Antibody variants against an Enterobacterales immunity protein

The target is an immunity protein from Enterobacterales: MIDLDRLAKEENISDVIAFLVRGEGGFGYPQMDRFFSRHNFSVIGNGEFIRVFEQLRQNGIVVWGDKMLVKKGPNWKEPKFVTEKKYGIE

The starting antibody Fv, with heavy (HC) and light (LC) chains each numbered sequentially: VH: EVKLEESGGGLVQPGGSMKLSCVASGFPSGYKQFNWVRQSPEKGLEWVAEILLFPDEDVTYYAESVKGRFTISSDKSKRSVYLQMNNLRAEDTGIYFCSLGSSIFQYWGQGTLVTVSS VL: QAVVTQESALTTSPGETVTLTCRSSTGAVTDSNYANWVQEKPDHLFTGLIGGTDNRIPGVPARFSGSLIGDKAALTITGAQTDDEAIYFCALYLGTDLVFGGGTKLTVL

The predicted pose of the binder on its target:
């Protein structure tokens, strides 16, 4: 079982966002907001999530898909905590 | 064309168990955020549970009223989402819908009726 | 306990513009509440209309639009049709939960 509270709180928000979209088809933006609201609310409350998300979009790490879908962008790369198997994620 | 079809509802006694199924077809890539919602005359529409489908492990969330009694799960090979309901109470009576979409409630099934009565 | 409030019933006529509203007991509705609008027709036929305040779901007629008006989410039907007669629910993310309003019964006469 992945420790999502630890993951969301200890890792860079940018890496967590990259993780959420890594599956085929991406991830819904409202569900991404709710993921942080559930596992690390401080980054929602202080506006950091919105700022980091826009930065990732401007840098091509993520892109908008159809409607509120978020997909991997051309500059997306596997988050370091995944490649290091920190949480047992492959 | 996205289609959702619920099944498994019926009559059950209080304290009993029931498993609902939702079969999804034609859903677009990225619409892997499923919800169970129930409708009753007394409470109207009520969110019950959410599942986020990740390649490694699904993530689940529950309304407080069902936490510890209900379990949402998936079988990706069957394009199915399930709701296992244990220790059922009269107030769990209602029509249960599965719904999905990146905008939360984009697509809905037809519903399956659950009646909890002695 | 957060409550989402909608008009219980509204009546309009074919061709008219009607606006349904959705209010939260916790404060003003913003884009961060991701307002959803859902149509219910007999018998328990639910269809998503709008998500994330103003994003029309594919296949939904252009006469349906979503917005924020003051402290509320709003669904506007521009040029109502007789088959728009239905119950309309809104849902909001309030905290970590999704909360539905009680629904507005729209009659088109």
């Amino acid at each position: 079982m992945i420790d999502l509270d630890r993951l969301a709180k200890e890792e860079n928000i940018s890496d967590v966002i990259a993780f959420l979209v890594r599956g085929e088809g991406g991830f819904g933006y409202p569900q991404m907001d709710r993921f942080f609201s559930r596992h690390n609310f401080s980054v929602i409350g202080n506006g950091e999530f919105i700022r980091v998300f826009e930065q990732l979009r401007q840098n091509g790490i993520v892109v908008w898909g159809d409607k509120m879908l978020v997909k991997k962008g051309p500059n997306w790369k596997e988050p370091k905590f995944v490649t290091e198997k920190k949480y047992g994620i492959e | 064309e996205v289609k959702l079809e619920e099944s498994g509802g019926g009559l059950v006694q209080p304290g009993g168990s029931m498993k609902l199924s939702c079969v999804a077809s034609g859903f677009p890539s990225g619409y892997k955020q499923f919800n169970w919602v129930r409708q009753s005359p007394e409470k109207g529409l009520e969110w019950v549970a959410e599942i986020l489908l990740f390649p490694d492990e699904d993530v689940t969330y529950y309304a407080e009223s069902v936490k510890g009694r209900f379990t949402i799960s998936s079988d990706k090979s069957k394009r199915s989402v399930y709701l296992q309901m244990n220790n059922l109470r009269a107030e769990d009576t209602g029509i249960y819908f599965c719904s999905l979409g990146s905008s939360i409630f984009q697509y809905w099934g037809q519903g399956t009726l659950v009646t909890v009565s002695s | 306990q957060a409550v989402v409030t909608q008009e219980s019933a509204l009546t309009t006529s074919p061709g008219e513009t009607v606006t349904l509203t959705c209010r939260s007991s916790t404060g003003a509705v913003t884009d961060s509440n991701y307002a959803n609008w859902v149509q219910e027709k007999p018998d328990h036929l639910f269809t998503g209309l709008i998500g994330g305040t103003d994003n029309r779901i594919p296949g939904v007629p252009a006469r349906f639009s979503g917005s924020l008006i003051g402290d509320k989410a709003a669904l506007t039907i521009t040029g109502a049709q007789t088959d728009d007669e239905a119950i309309y629910f809104c849902a909001l993310y309030l905290g970590t939960d999704l909360v539905f309003g009680g629904g507005t019964k729209l009659t088109v006469l």

Every structure and binding outcome here comes from computation, and none has been measured.

What does HC p.Gly30Ser + HC p.Gln33Arg + LC p.Gly52Glu + LC p.Tyr93Lys do to the starting design? HC Gln33 rests against target Gln31, LC Tyr93 against target Pro30 and Arg34, and both glycines graze the target.

The calculation strongly disfavors this variant, so the start remains the running best. No reliable complex emerges to explain why, though added positive charge near target Arg34 may be unwelcome.

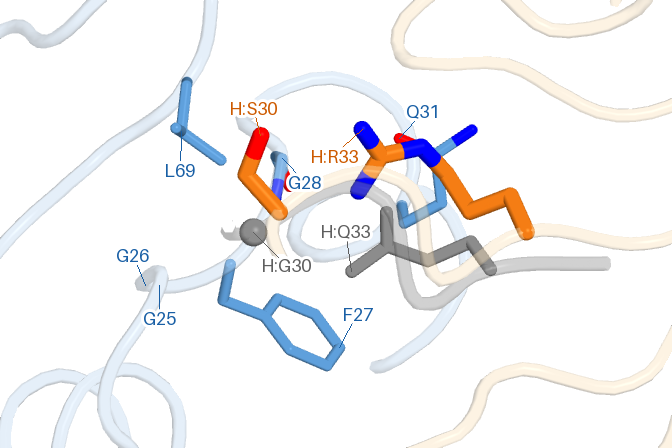
HC p.Gln33Arg and HC p.Gly30Ser near target Gly26 and Gln31, with old side chains gray, new ones orange and target residues blue. These views use one predicted model apiece and draw its polar contacts as dashes; the text counts only contacts that most of the models share.

How does HC p.Glu57Phe + LC p.Tyr93Trp fare? HC Glu57, in CDR-H2, touches target Met1 and Ile2 and hydrogen-bonds to the latter's backbone. LC Tyr93, in CDR-L3, meets target Pro30 and Arg34.

This variant is predicted to bind better and becomes the running best. HC Phe57 nestles among target Ile2, Leu4, Phe19 and Ile89, while LC Trp93 lies against target Arg34 and Arg38. A phenyl ring plausibly suits that nonpolar patch, and an indole offers arginines a broad face, but their contributions cannot be separated.

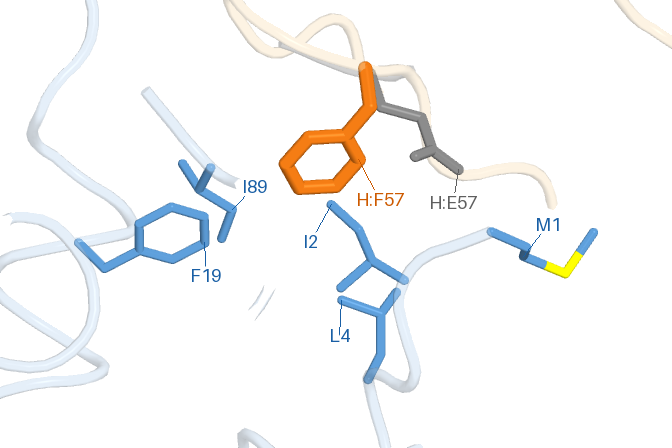
HC p.Glu57Phe among target Met1, Ile2, Leu4, Phe19 and Ile89.

What follows from HC p.Ser29Ala + HC p.Ser103Tyr + LC p.Asn33Asp? HC Ser29 brushes target Glu24 and Gly25, HC Ser103 in CDR-H3 touches target Pro30, and LC Asn33 has no lasting contact.

The calculation favors it, and all three substitutions carry forward. HC Ala29 meets target Glu24, HC Tyr103 covers target Lys67 and Met68, and LC Asp33 just reaches target Arg34. Extra packing or complementary charge could account for the gain.

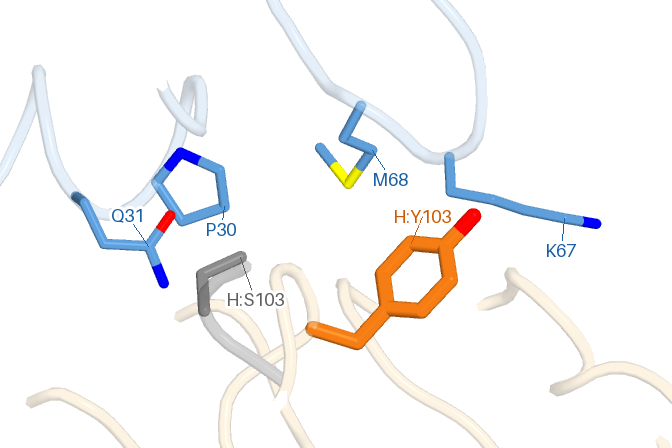
HC p.Ser103Tyr beside target Pro30, Gln31, Lys67 and Met68.

What about HC p.Tyr103Ser + LC p.Ile57Phe + LC p.Thr96Gly? HC Tyr103 covers target Lys67 and Met68, and LC Ile57 has no regular partner. LC Thr96 leans on target Arg38 and hydrogen-bonds to it through its own backbone.

Predicted binding is far worse. HC Ser103 only skims the target, LC Phe57 finds no partner, and LC Gly96 keeps the hydrogen bond without the packing. The likely cost is contact surface lost with nothing in return.

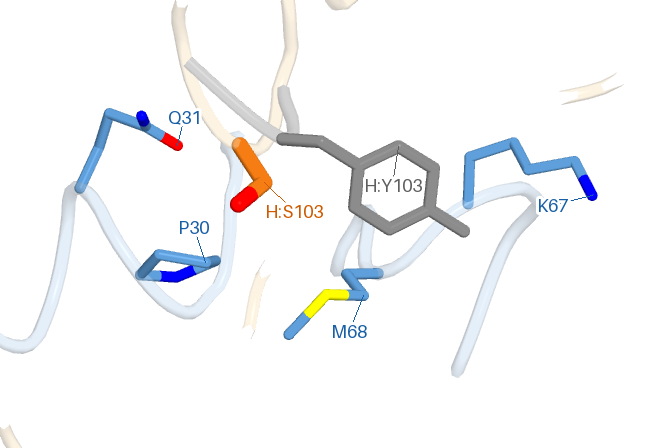
HC p.Tyr103Ser near target Pro30, Gln31, Lys67 and Met68.

How does HC p.Gln33Thr + HC p.Tyr103Ser + LC p.Thr96Gly compare with the running best? HC Gln33 touches and hydrogen-bonds to target Gln31, while the other two hold target Lys67, Met68 and Arg38.

It is heavily disfavored by the calculation. The shorter HC Thr33 still touches target Gln31 but loses the hydrogen bond, and the other two sites keep only glancing contacts. These losses probably add up.

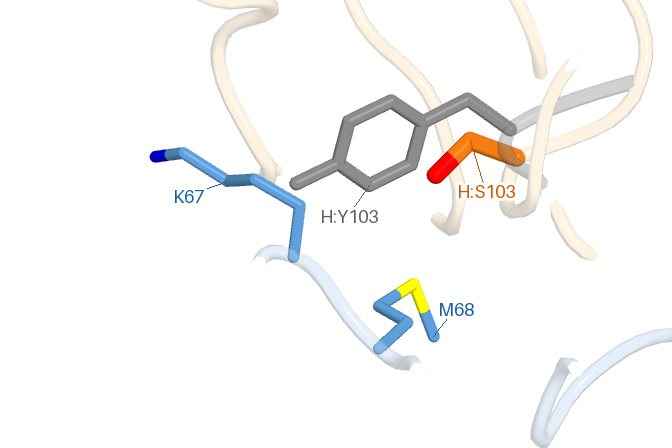
HC p.Tyr103Ser with target Lys67 and Met68.

What comes of HC p.Tyr31Thr + HC p.Phe57Glu + HC p.Tyr103Ser + LC p.Trp93Tyr? In order, the old rings contact target Leu69; Ile2 and Phe19; Lys67 and Met68; and Pro30, Gln31 and Arg34.

The variant is predicted to bind much worse. HC Thr31 loses touch, HC Glu57 regains its original contacts but leaves target Phe19, HC Ser103 grazes target Lys67, and LC Tyr93 retains only target Arg34. Thinner packing across several loops is a reasonable explanation.

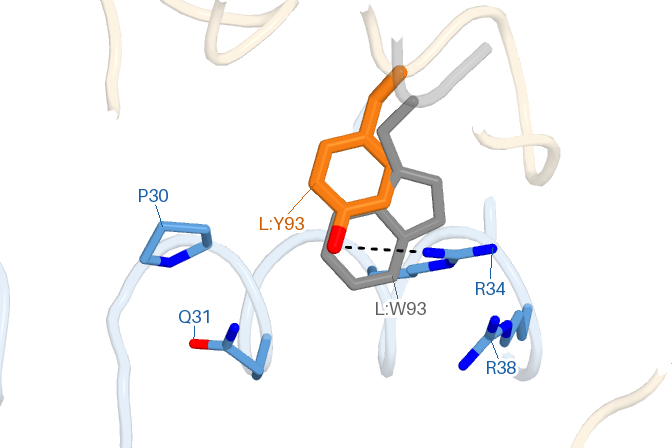
LC p.Trp93Tyr near target Pro30, Gln31, Arg34 and Arg38.

What is the effect of HC p.Ala29Asp + HC p.Ile104Leu? HC Ala29, in CDR-H1, sits against target Glu24, and HC Ile104 lightly touches target Gln31.

The calculation disfavors the pair. Neither new residue keeps a contact, and HC Lys32 loses a hydrogen bond to the backbone of target Gly26. Repulsion between the aspartate and target Glu24 may disturb the loop.

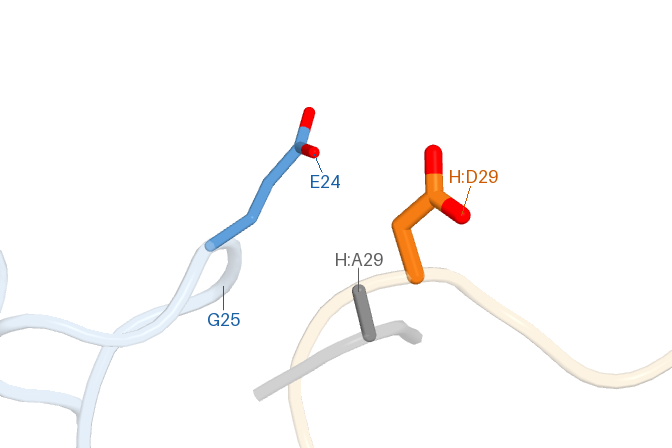
HC p.Ala29Asp beside target Glu24 and Gly25.

Where does HC p.Phe54Ser + HC p.Phe57Val + HC p.Gly101Pro + HC p.Tyr103Pro lead? The phenylalanines together cover target Ile2, Phe19, Leu20 and Phe27. HC Gly101 brushes target Gln31, and HC Tyr103 lies on target Lys67 and Met68.

Modelled binding is far worse, with no dependable placement on the target. Smaller side chains might leave the nonpolar patch uncovered and prolines might distort CDR-H3, but there are no contacts to check.

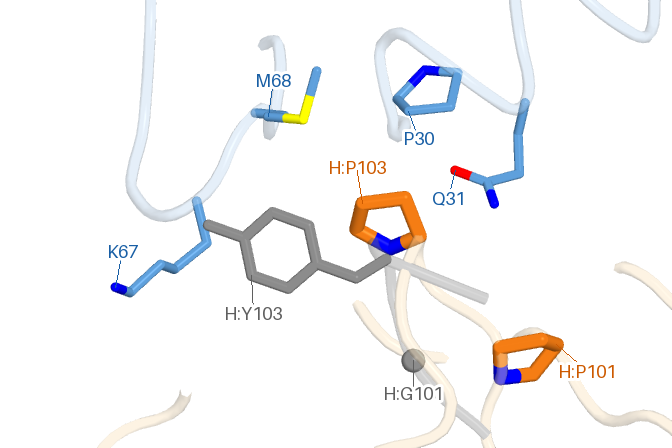
HC p.Tyr103Pro and HC p.Gly101Pro with target Pro30, Gln31, Lys67 and Met68.

What happens with HC p.Tyr103Ser + HC p.Ile104Leu + LC p.Thr96Gly? The tyrosine rests on target Lys67 and Met68, the isoleucine grazes target Gln31, and the threonine holds target Arg38.

This combination is strongly disfavored by the calculation. HC Ser103 hydrogen-bonds to the backbone of target Lys67, HC Leu104 lacks a steady partner, and LC Gly96 keeps only its backbone bond. The new polar contact apparently cannot repay the lost packing.

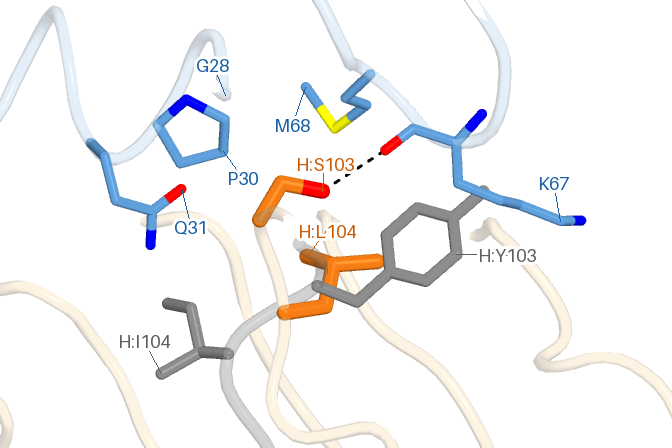
HC p.Tyr103Ser and HC p.Ile104Leu near target Pro30, Gln31, Lys67 and Met68, with the old binder overlaid on the new pose.

How does HC p.Tyr31Thr + HC p.Gly101Asp + HC p.Tyr103Ser + LC p.Thr96Gly turn out? HC Tyr31 touches target Leu69, HC Gly101 skims target Gln31, and the other two again hold target Lys67, Met68 and Arg38.

It is predicted to bind better, and all four substitutions enter the running best. HC Asp101 forms a salt bridge with target Arg34, which also gains a hydrogen bond from HC Gln33. HC Ser103 bonds to the backbone of target Lys67, Met68 and Leu69, and through its own backbone to target Gln31. HC Thr31 loses contact, while LC Gly96 keeps its backbone bond.

The other three substitutions have all appeared in disfavored variants, which suggests that the aspartate anchors CDR-H3 where a serine can bond well. No variant tests it alone, however.

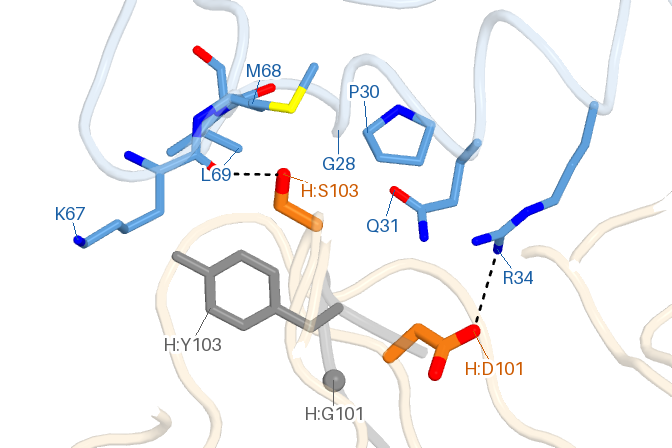
HC p.Tyr103Ser and HC p.Gly101Asp near target Gln31, Arg34, Lys67, Met68 and Leu69, with the old binder overlaid on the new pose.

What does HC p.Ala29Ser + HC p.Phe54Leu + HC p.Asp101Leu + LC p.Trp93Tyr do? HC Ala29 now grazes target Gly25, HC Phe54 spans target Phe19, Leu20 and Phe27, and HC Asp101 and LC Trp93 both engage target Arg34.

The calculation disfavors it by a wide margin. HC Leu54 reaches only target Phe27, HC Leu101 cannot form the salt bridge, and HC Gln33 loses its hydrogen bonds. Contacts at the other two substituted sites change little, so the leucines are the likelier cause.

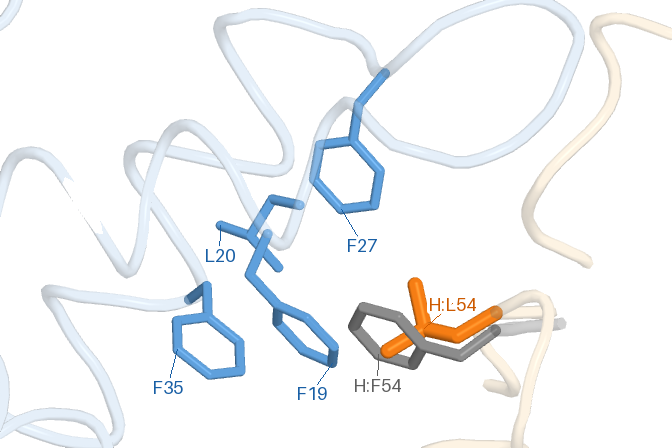
HC p.Phe54Leu among target Phe19, Leu20, Phe27 and Phe35.

What results from HC p.Glu50Trp + HC p.Asp101Tyr + HC p.Phe105Lys? The two acids pair with target Arg38 and Arg34 respectively, and HC Phe105 lies along target Lys67.

Much worse binding is predicted, and the antibody shifts position. HC Trp50 leans on target Arg34, but both salt bridges vanish and the other new residues make only faint contact. Aromatic bulk seems a poor replacement for paired charges here.

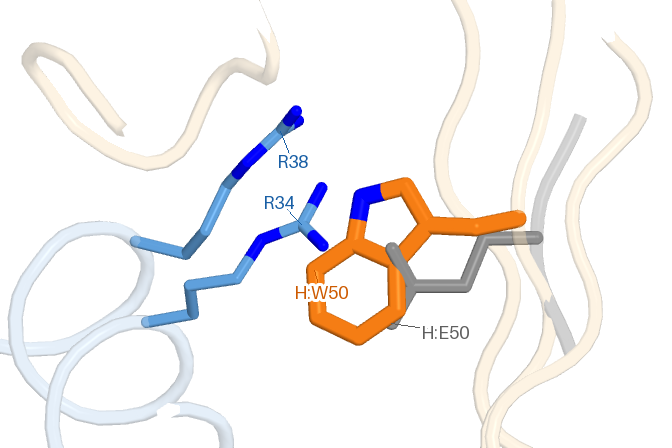
HC p.Glu50Trp beside target Arg34 and Arg38.

How does HC p.Lys32Asn + HC p.Asp101Gly + HC p.Phe105Leu + LC p.Gly96Ser fare? HC Lys32 touches target Phe27 and bonds to the backbone of target Glu24. The others engage target Arg34, Lys67 and Arg38, in that order.

The variant is predicted to bind worse. HC Asn32 bonds to the backbone of target Gly26 instead, HC Leu105 loses contact, and LC Ser96 preserves the backbone bond. The salt bridge disappears along with HC Ser103's bond to target Gln31, consistent with the aspartate helping to position the loop.

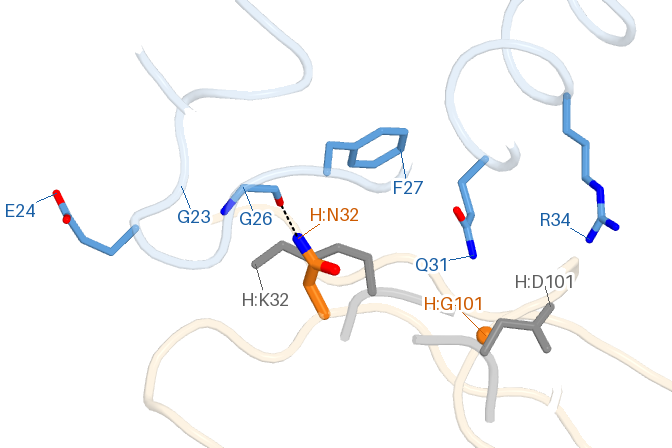
HC p.Lys32Asn and HC p.Asp101Gly near target Glu24, Gly26, Phe27, Gln31 and Arg34.

What about LC p.Ser32Asn + LC p.Asn55Asp? LC Ser32 brushes target Asp33, and LC Asn55, in CDR-L2, hydrogen-bonds to target Lys67.

Predicted binding is essentially unchanged, and the running best stays. LC Asn32 remains peripheral, while LC Asp55 makes a salt bridge with target Lys67. The cost of drawing a charge out of water may offset any advantage over the hydrogen bond.

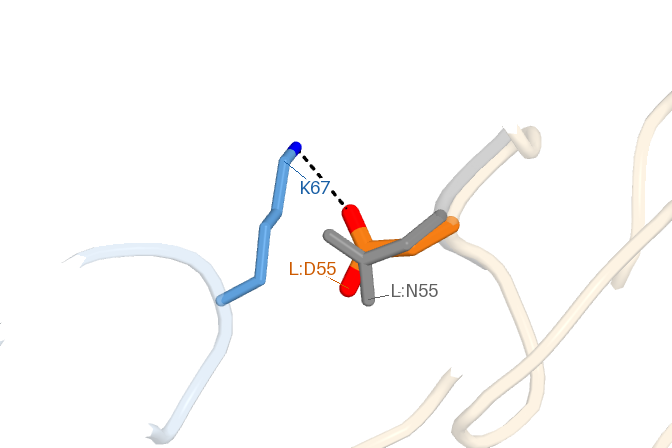
LC p.Asn55Asp beside target Lys67.

What follows from HC p.Ile104Ala + LC p.Gly96Ile? HC Ile104 now fits against target Pro30, Lys67 and Met68, and the backbone of LC Gly96 bonds to target Arg38.

The pair is sharply disfavored by the calculation. HC Ala104 loses those contacts, and LC Ile96 touches target Arg38 without the hydrogen bond. A gap at one site and added bulk at the other may unsettle the fit, since HC Lys32, Phe54 and Ser103 also lose contacts.

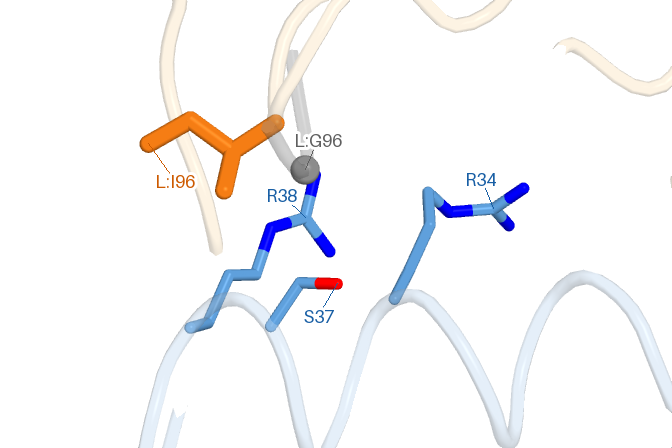
LC p.Gly96Ile near target Arg34, Ser37 and Arg38.

What comes of HC p.Gly30Ser + HC p.Glu50Tyr + HC p.Ser103Lys + LC p.Tyr34Asn? HC Gly30 skims target Gly25, Gly26 and Leu69, HC Glu50 pairs with target Arg38, and HC Ser103 bonds along the target backbone. LC Tyr34 contacts target Tyr29, Pro30 and Met68 and hydrogen-bonds to target Asp33.

It is predicted to bind far worse and yields no trustworthy complex. Removing several anchors together is a plausible cause, though no single substitution can be blamed.

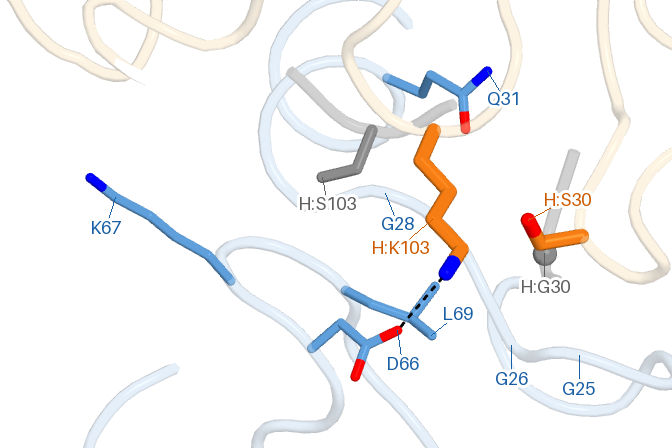
HC p.Ser103Lys and HC p.Gly30Ser with target Gly25, Gly26, Gln31, Lys67 and Leu69.

The overall best is HC p.Ser29Ala + HC p.Tyr31Thr + HC p.Glu57Phe + HC p.Gly101Asp + LC p.Asn33Asp + LC p.Tyr93Trp + LC p.Thr96Gly, with HC 103 back at its original serine. It is predicted to bind far better than the start, through a confidently modelled interface.

Its sequence is: VH: EVKLEESGGGLVQPGGSMKLSCVASGFPAGTKQFNWVRQSPEKGLEWVAEILLFPDFDVTYYAESVKGRFTISSDKSKRSVYLQMNNLRAEDTGIYFCSLDSSIFQYWGQGTLVTVSS VL: QAVVTQESALTTSPGETVTLTCRSSTGAVTDSDYANWVQEKPDHLFTGLIGGTDNRIPGVPARFSGSLIGDKAALTITGAQTDDEAIYFCALWLGGDLVFGGGTKLTVL

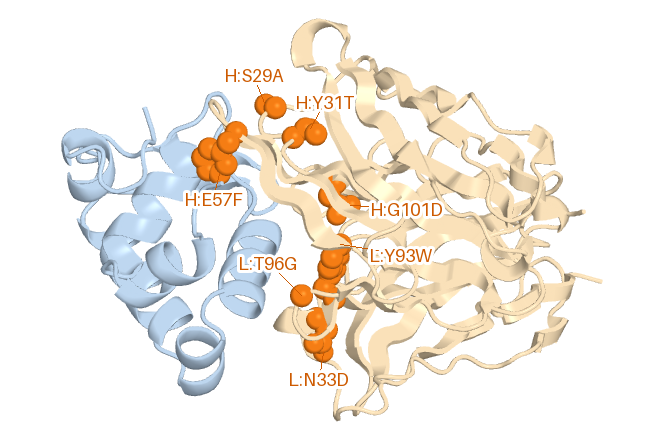
The whole final complex, with the target pale blue, the binder pale orange and side chains that differ from the start as orange spheres.

The predictions favor acids facing the target's helical arginines: HC Asp101 at target Arg34 and HC Glu50 at target Arg38, with HC Gln33 and LC Trp93 alongside. They favor phenylalanines at HC 54 and 57 over the nonpolar surface around target Phe19, and they retain HC Ile104, HC Phe105 and LC Tyr34 around target Pro30, Lys67 and Met68. Some choices depend on context: serine at HC 103 and glycine at LC 96 are favored over tyrosine and threonine only in the variant that also brings HC Asp101.

Because substitutions come in groups, each preference is an inference. The calculation generally disfavors removing those acids, shrinking packed side chains without compensating bonds, placing an acid beside target Glu24, and putting prolines in CDR-H3.